Design review of a minibinder for the ubiquinone biosynthesis O-methyltransferase of Teretinema zuelzerae

Target sequence: MGPGTRVLDVACGTGVLFEDYLAHGVAEVVGVDISPEMVRIARRKYPQSHVSVLCADVEEISFAQPFDSVVVYNAFPHFTNPARLVAHLAGLLAPGGSLCIAHGMSRQALLRHHESRPSTVSQPLPELQQVTALLHPYFRVSTAVSDEEKFIAAGVRLPG

Starting binder, 63 residues: MESRIVRFFDKIIRRQIALLRRVERNAENGNPEASPKDRREMRELFGYDYEYYLDLIFRRRRR

Predicted structure:
Amino acid sequence: MGPGTRVLDVACGTGVLFEDYLAHGVAEVVGVDISPEMVRIARRKYPQSHVSVLCADVEEISFAQPFDSVVVYNAFPHFTNPARLVAHLAGLLAPGGSLCIAHGMSRQALLRHHESRPSTVSQPLPELQQVTALLHPYFRVSTAVSDEEKFIAAGVRLPG
Amino acid sequence: MESRIVRFFDKIIRRQIALLRRVERNAENGNPEASPKDRREMRELFGYDYEYYLDLIFRRRRR
């Protein structure tokens, strides 16, 4: 991720990562979130001409240009069909582009002290092996980390 | 050398962990709810999940 890259941020929320994309000099940021409130907040925070935020279901929209990087941060458990999501996102990437699925593990630590979240808002975080298995049909897995602080599963889009 | 992808996410994840720990400590110290400042930070860093996390942390006691 850096100069010349086109980034898609899936379920981007308030644009929590956009500052970091911009600090890395990316060519374009496209955020997608189904929540009108999140989109409104993100658009207000990031009025730059190379940042776009769409209020949509990412699985229902088409893009004219492929992405070099697709990021799903703190959002993967909200998708009820993760295999379908991964297949869809693989189709949005240029060959050699990357998909990054990441989450902070402090959320799970918090849940150990409190009641589980309702199933419609949250699901148990999938094991690292389950997520990397979803990547294998389309990606060479390049990063697989699950520790006390973080979960990161990332892959590079295979040719073809 | 640490992966660029890991370094990228470490930055935001550390901010989120630090905020959760601070808000949780305030609740454990007896504060009945998050301060306005902490509530804004929770919304910015956790988006649409922020109120749910606040409810879990503060677990309001019955009267």

The structures and binding effects described here are a model's predictions, plausible perhaps, but never measured.

Step 1. F8H+F9S+E44N made the starting design a far poorer predicted binder, with no reliable placement on the target. On the binder's first helix, Phe8 had rested against target Met1, Leu17, Asp20, Tyr21 and His24, and Phe9 against target Val71, Tyr73, Cys100, Ala102 and Ile152. Glu44, on the second helix, had made a backbone hydrogen bond with target Thr14. Replacing two large nonpolar rings with polar groups probably removed much of the buried surface, though no edit was tested alone. The starting design remained the template, the best design so far.

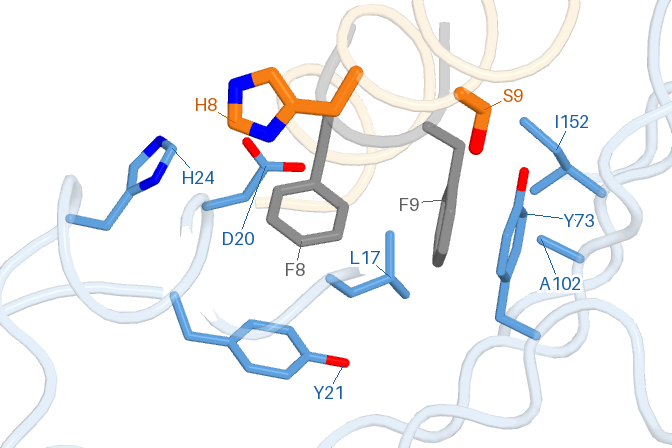
F8H and F9S near target Leu17, Tyr21, Tyr73 and Ile152, with old side chains in gray, new ones in orange and target residues in blue. Only one of the repeated predictions is pictured each time, with dashes for its possible hydrogen bonds; the description keeps to bonds found in a majority of the models.

Step 2. E24R+Y53H left the modelled interface about as good as the template's. Binder Glu24 had only grazed the target, whereas Arg24 lay against target Leu110 and His114 and hydrogen-bonded to both. On the binder's third helix, His53 lost the close contact that Tyr53 had with target Arg107 and Leu110. The gain and loss may have cancelled, and neither edit was kept.

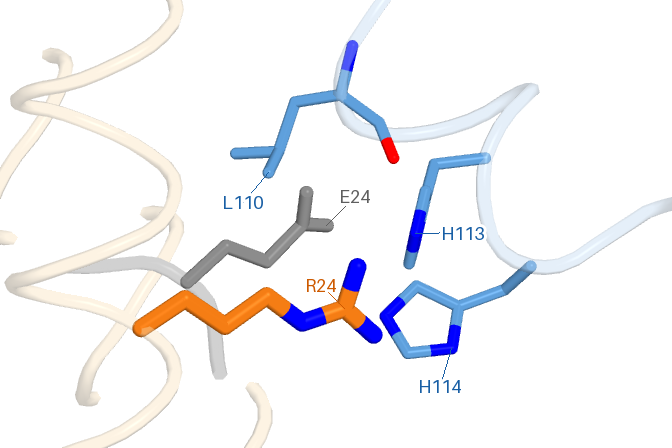
E24R beside target Leu110, His113 and His114.

Step 3. With V6L+Y48D+Y53L, predicted binding hardly moved. Binder Leu6 stayed against target Lys150 but exchanged Ile152 for Val145. In a binder loop, Asp48 kept contact with target Met38, lost His78 and hydrogen-bonded to Ser35, while Leu53 only brushed target Leu110. Neither binder tyrosine appeared essential. The template was unchanged.

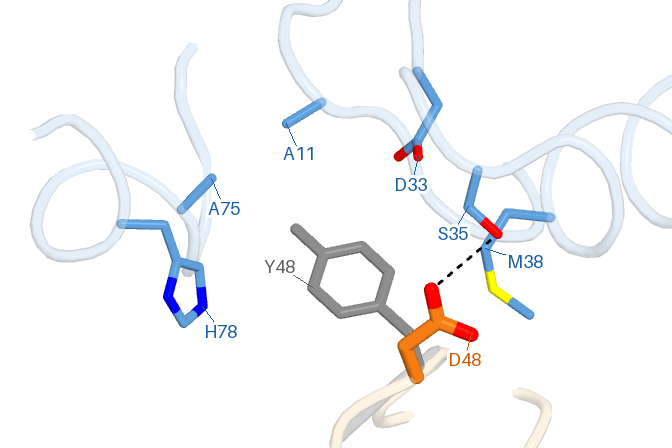
Y48D among target Asp33, Ser35, Met38 and His78.

Step 4. I12V+I13W gave a predicted binder on a par with the template. The smaller binder Val12 kept target Leu17 and Tyr73 but lost Val16. Trp13 retained the isoleucine's contacts with target Tyr73, Gly104 and Lys150, reached Ile152 and added a hydrogen bond to Tyr73. Position 13 seemed to have room for a large ring, but the pair brought no net benefit and was dropped.

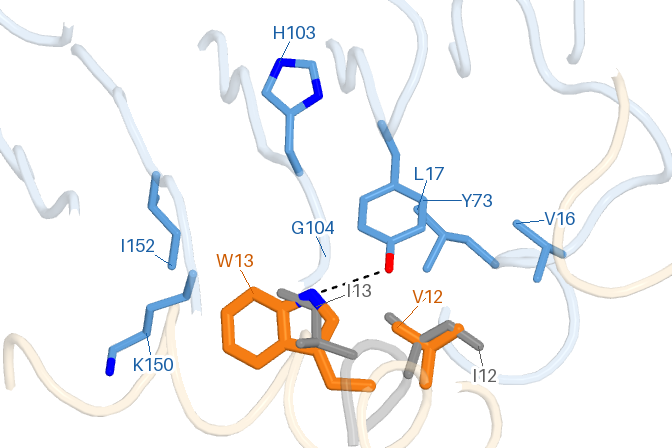
I12V and I13W near target Val16, Leu17, Tyr73, Gly104 and Lys150.

Step 5. After I5M+F9S+I12M the modelled interface deteriorated sharply, and the binder's position became uncertain. Binder Ile5 had touched target Cys100, and Ile12 had touched target Val16, Leu17 and Tyr73. Methionine preserves nonpolar character, so suspicion fell on Ser9, shared with step 1 and too small and polar to replace the phenylalanine ring. The edits were discarded.

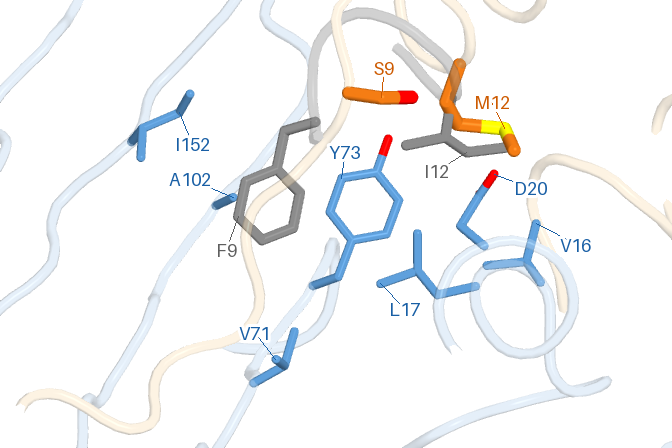
F9S and I12M, laid onto the template's pose, near target Leu17, Val71, Tyr73 and Ala102.

Step 6. V6E+K11R improved the modelled interface. Binder Glu6 kept the valine's contacts with target Lys150 and Ile152, added Val145 and formed a salt bridge with Lys150, which binder Asp10 gave up. Binder Lys11 had paired only with target Asp20, whereas the broad guanidinium group of Arg11 bridged both Glu19 and Asp20. Better charge matching was the likely reason, although the shares of the two edits were unknown. This design became the template.

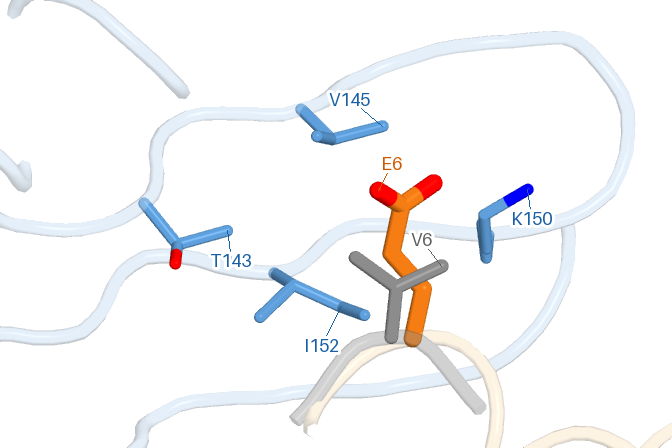
V6E beside target Thr143, Val145, Lys150 and Ile152.

Step 7. F8A+F9Y+I12Y+D49S produced a much poorer predicted binder that could not be placed with confidence. Alanine removed the binder's Phe8 ring, and tyrosines added bulk and hydroxyl groups at positions 9 and 12, both facing target Leu17 and Tyr73. Binder Asp49, which had hydrogen-bonded to target His78 and paired with Arg107, lost its charge. Any of these could have contributed, and none was kept.

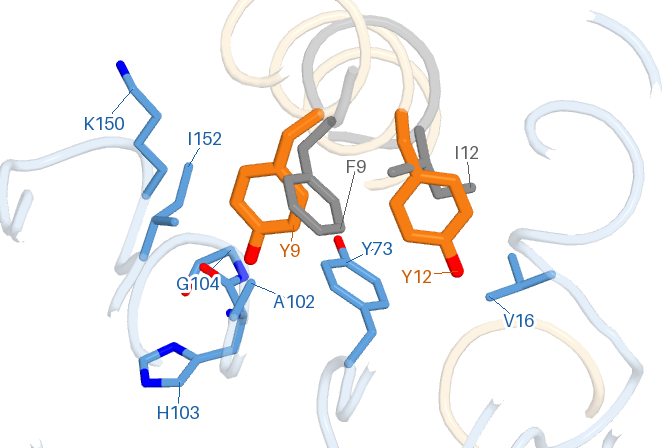
F9Y and I12Y, laid onto the template's pose, near target Val16, Tyr73, Ala102 and Ile152.

Step 8. F9Y+R21Q+Y52R made no real difference to predicted binding. Binder Tyr9 held all the phenylalanine's contacts except target Val71, suggesting that this site accepted either ring and that F9Y alone did not explain step 7. Binder Gln21 lost the arginine's hydrogen bond to target His113, and Arg52 lost the tyrosine's contact with target Arg107, so both interactions looked dispensable. The template stayed.

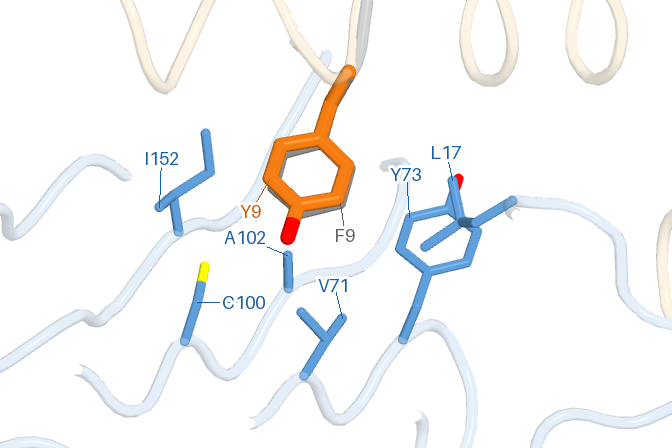
F9Y among target Leu17, Val71, Tyr73, Cys100, Ala102 and Ile152.

Step 9. E2L+I5V+R43L yielded a better predicted binder. Binder Val5 kept target Thr143 and shifted from Cys100 to Ile152. Leu2 gave up the glutamate's salt bridge with target Lys150, and Leu43 gave up the arginine's with target Glu37, leaving only light contact with Thr14, Met38 and Ile41. These contacts did not explain the gain. All three edits were carried forward.

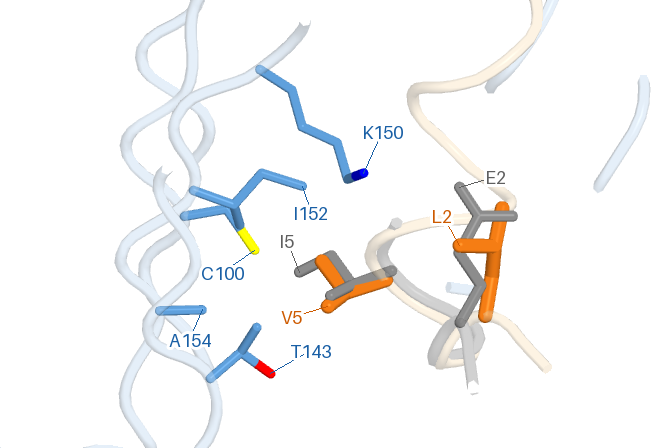
I5V and E2L near target Cys100, Thr143, Lys150 and Ile152.

Step 10. With Q16T+E24N+E44A+R60A, the modelled interface deteriorated greatly. Binder Gln16 had lain against target Tyr73 and hydrogen-bonded to it, but the shorter Thr16 scarcely reached it. Ala44 lost the backbone hydrogen bond with target Thr14. Binder position 24 remained marginal, and Ala60 still touched target His114 as the arginine had. The two lost hydrogen bonds were plausible causes, and the template was retained.

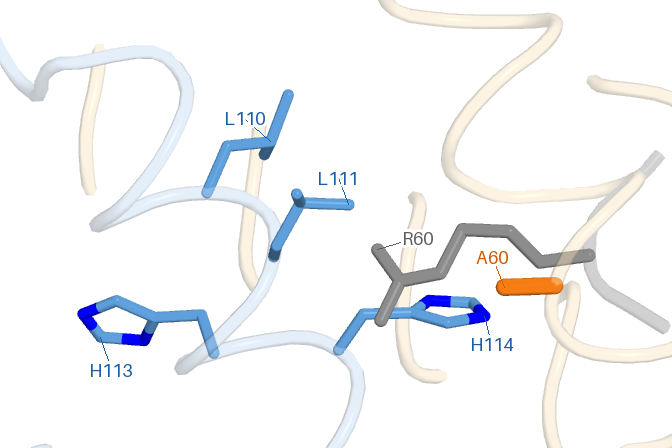
R60A near target Leu110, Leu111, His113 and His114.

Step 11. Q16N+I17V+R60T was a far poorer predicted binder than the template. Binder Asn16 still hydrogen-bonded to target Tyr73 but no longer lay against it. Val17 mostly withdrew from target Glu149, and Thr60 left target His114. Binder Ile13 also lost target Tyr73, and binder Glu44 its bond with Thr14. Together with step 10, this suggested that position 16 needed length as well as polarity, although both variants also replaced Arg60. The edits were set aside.

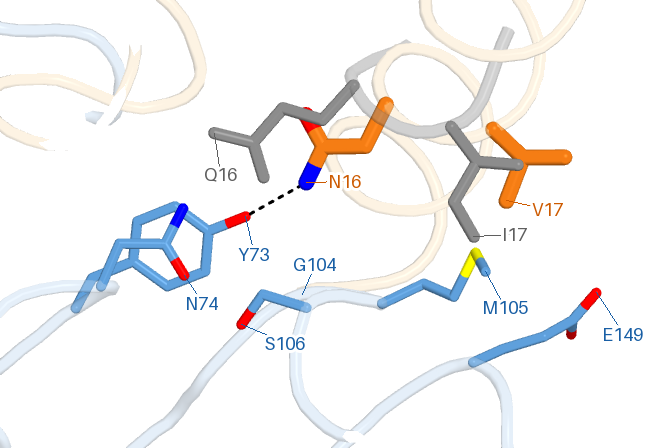
Q16N and I17V near target Tyr73, Asn74, Ser106 and Glu149.

Step 12. The modelled interface improved with I12T+Q16E+Y48G+Y53I. Binder Thr12 lost target Val16 but stayed against Leu17 and Tyr73, and added a hydrogen bond to Asp20. Glu16, as long as glutamine, kept its contact with target Tyr73 and hydrogen-bonded to both Tyr73 and Asn74. Gly48 only skimmed target Met38, like the tyrosine before it, and Ile53 kept target Arg107 while losing Leu110. The new hydrogen bonds offered the likeliest explanation, though no edit was isolated. All four entered the template.

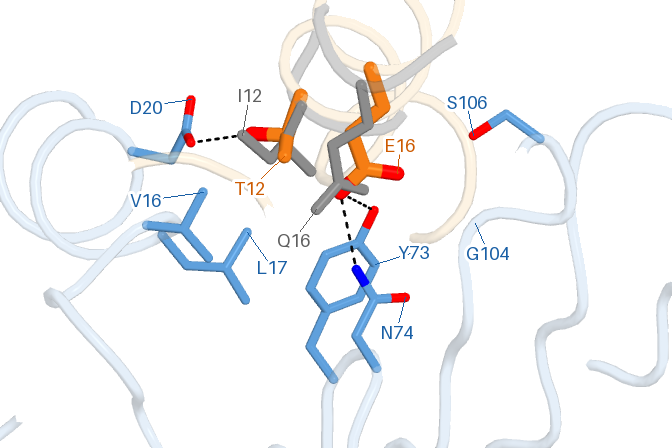
I12T and Q16E near target Leu17, Asp20, Tyr73 and Asn74.

Step 13. E28A+Y50G+D55E left predicted binding essentially level. None of these binder positions had a stable contact with the target before or after, which fitted the outcome. Binder Leu43 slipped from target Thr14 and Ile41 at no evident cost. The edits were not adopted.

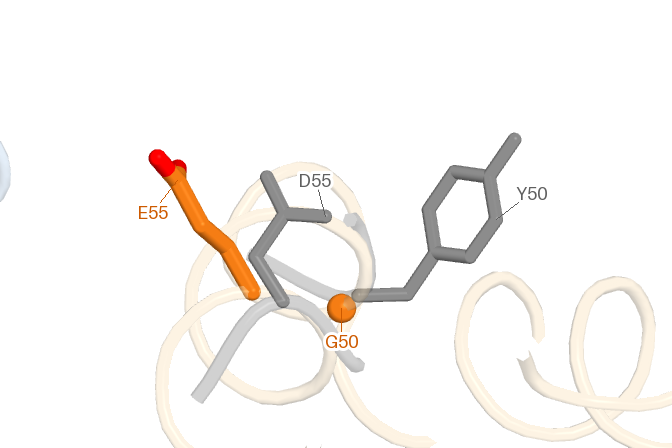
D55E and Y50G, with no target residue near enough to be drawn.

Step 14. E6D+F9R+E44L+L45I caused a large deterioration of the modelled interface, leaving no trustworthy pose. Arg9 put a charge where the binder's phenylalanine had occupied a mostly nonpolar site, probably the most damaging change. Asp6 also shortened the binder's partner for target Lys150, and Leu44 removed the charge that had paired with target Lys45. Binder Leu45 had made only faint contacts. The template stood.

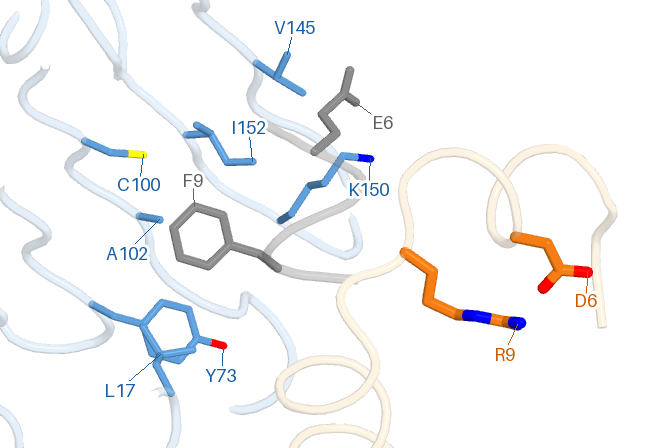
F9R and E6D, laid onto the template's pose, near target Leu17, Tyr73, Lys150 and Ile152.

Step 15. E6K+R11K+I17L+I53V gave a poorer predicted binder. Binder Lys6 made a backbone hydrogen bond with target Lys150 but lost the salt bridge, which returned to binder Asp10. Lys11 paired with target Glu19 alone. Leu17 of the binder left target Glu149, while Val53 kept target Arg107. Undoing the charge pairings of step 6 probably contributed, and the edits were dropped.

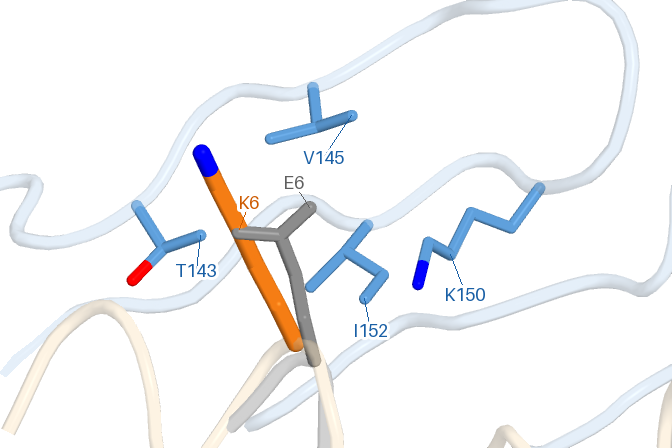
E6K beside target Thr143, Val145, Lys150 and Ile152.

Step 16. Under F8K+L45W+F46T+G48V the modelled interface deteriorated severely, and the binder found no dependable position. Binder residues 45, 46 and 48 had touched the target lightly or not at all, whereas Phe8 had been seated among target Met1, Leu17, Asp20, Tyr21 and His24. Loss of that ring was the leading suspect, although the other edits could have disturbed the binder's own fold. None was kept.

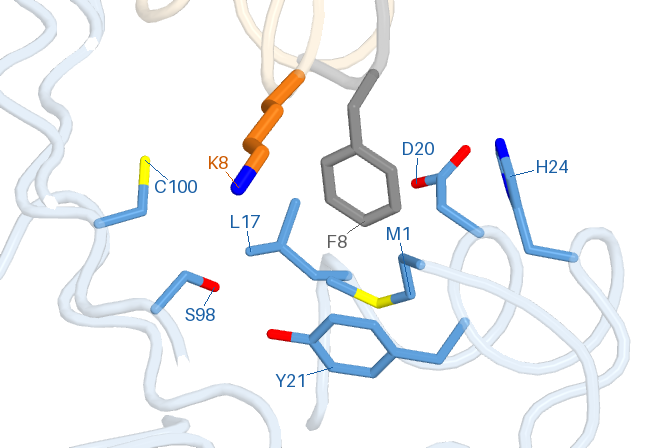
F8K, laid onto the template's pose, near target Met1, Leu17, Asp20, Tyr21 and His24.

Step 17. N31A+L56S was neither a better nor a poorer predicted binder. Binder position 31, in a loop, stayed clear of the target. Ser56 lost the leucine's contacts with target Leu110 and Leu111, but remained against His114 and made a backbone hydrogen bond with it. This patch seemed forgiving, and the template was left as it was.

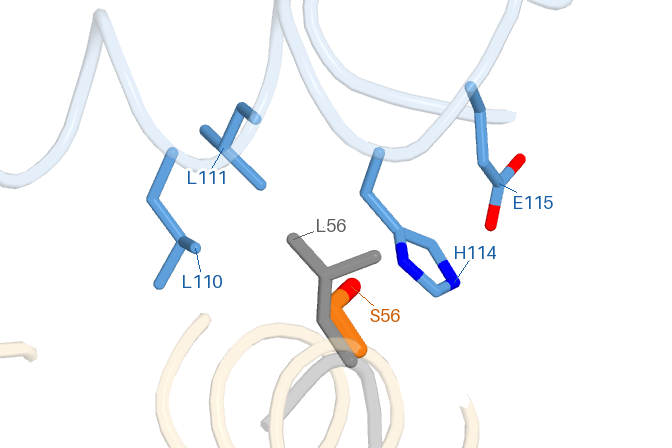
L56S near target Leu110, Leu111, His114 and Glu115.

The best design was the template from step 12, carrying E2L+I5V+V6E+K11R+I12T+Q16E+R43L+Y48G+Y53I. It was a far better predicted binder than the start, with a confidently modelled interface.

Final binder: MLSRVERFFDRTIRREIALLRRVERNAENGNPEASPKDRREMLELFGGDYEYILDLIFRRRRR

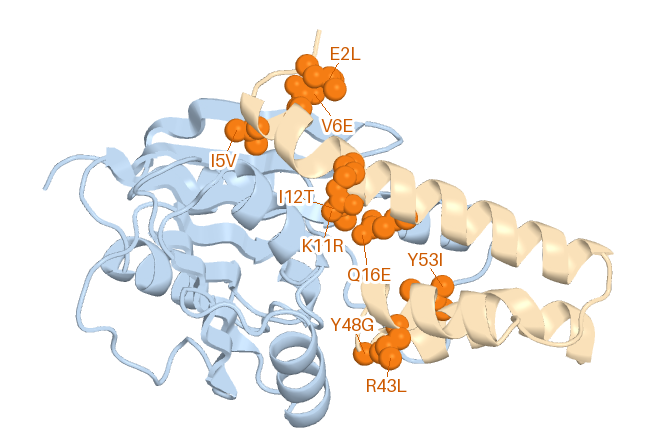
The final complex, with the target in pale blue, the binder in pale orange and the side chains that differ from the start as orange spheres.

The predictions favored an interface carried by the binder's first helix and anchored by two aromatic rings: Phe8 against target Leu17, Tyr21 and His24, and Phe9 in the site lined by target Tyr73, Ala102 and Ile152, where tyrosine was also tolerated. Around them, the preferred binder residues were Glu6 for target Lys150, Arg11 for target Glu19 and Asp20, a compact Thr12 bonding to target Asp20, and a long, polar Glu16 reaching target Tyr73 and Asn74. Binder Glu44 and Asp49, facing target Lys45 and Arg107, seemed worth keeping, while positions 48, 53 and 56 accepted varied side chains.

The predictions argued against replacing Phe8, putting serine or arginine at position 9, shortening residue 16 or placing lysine at position 6. Each of these was seen only alongside other edits, so the evidence was strongest where it recurred, at the two aromatic anchors.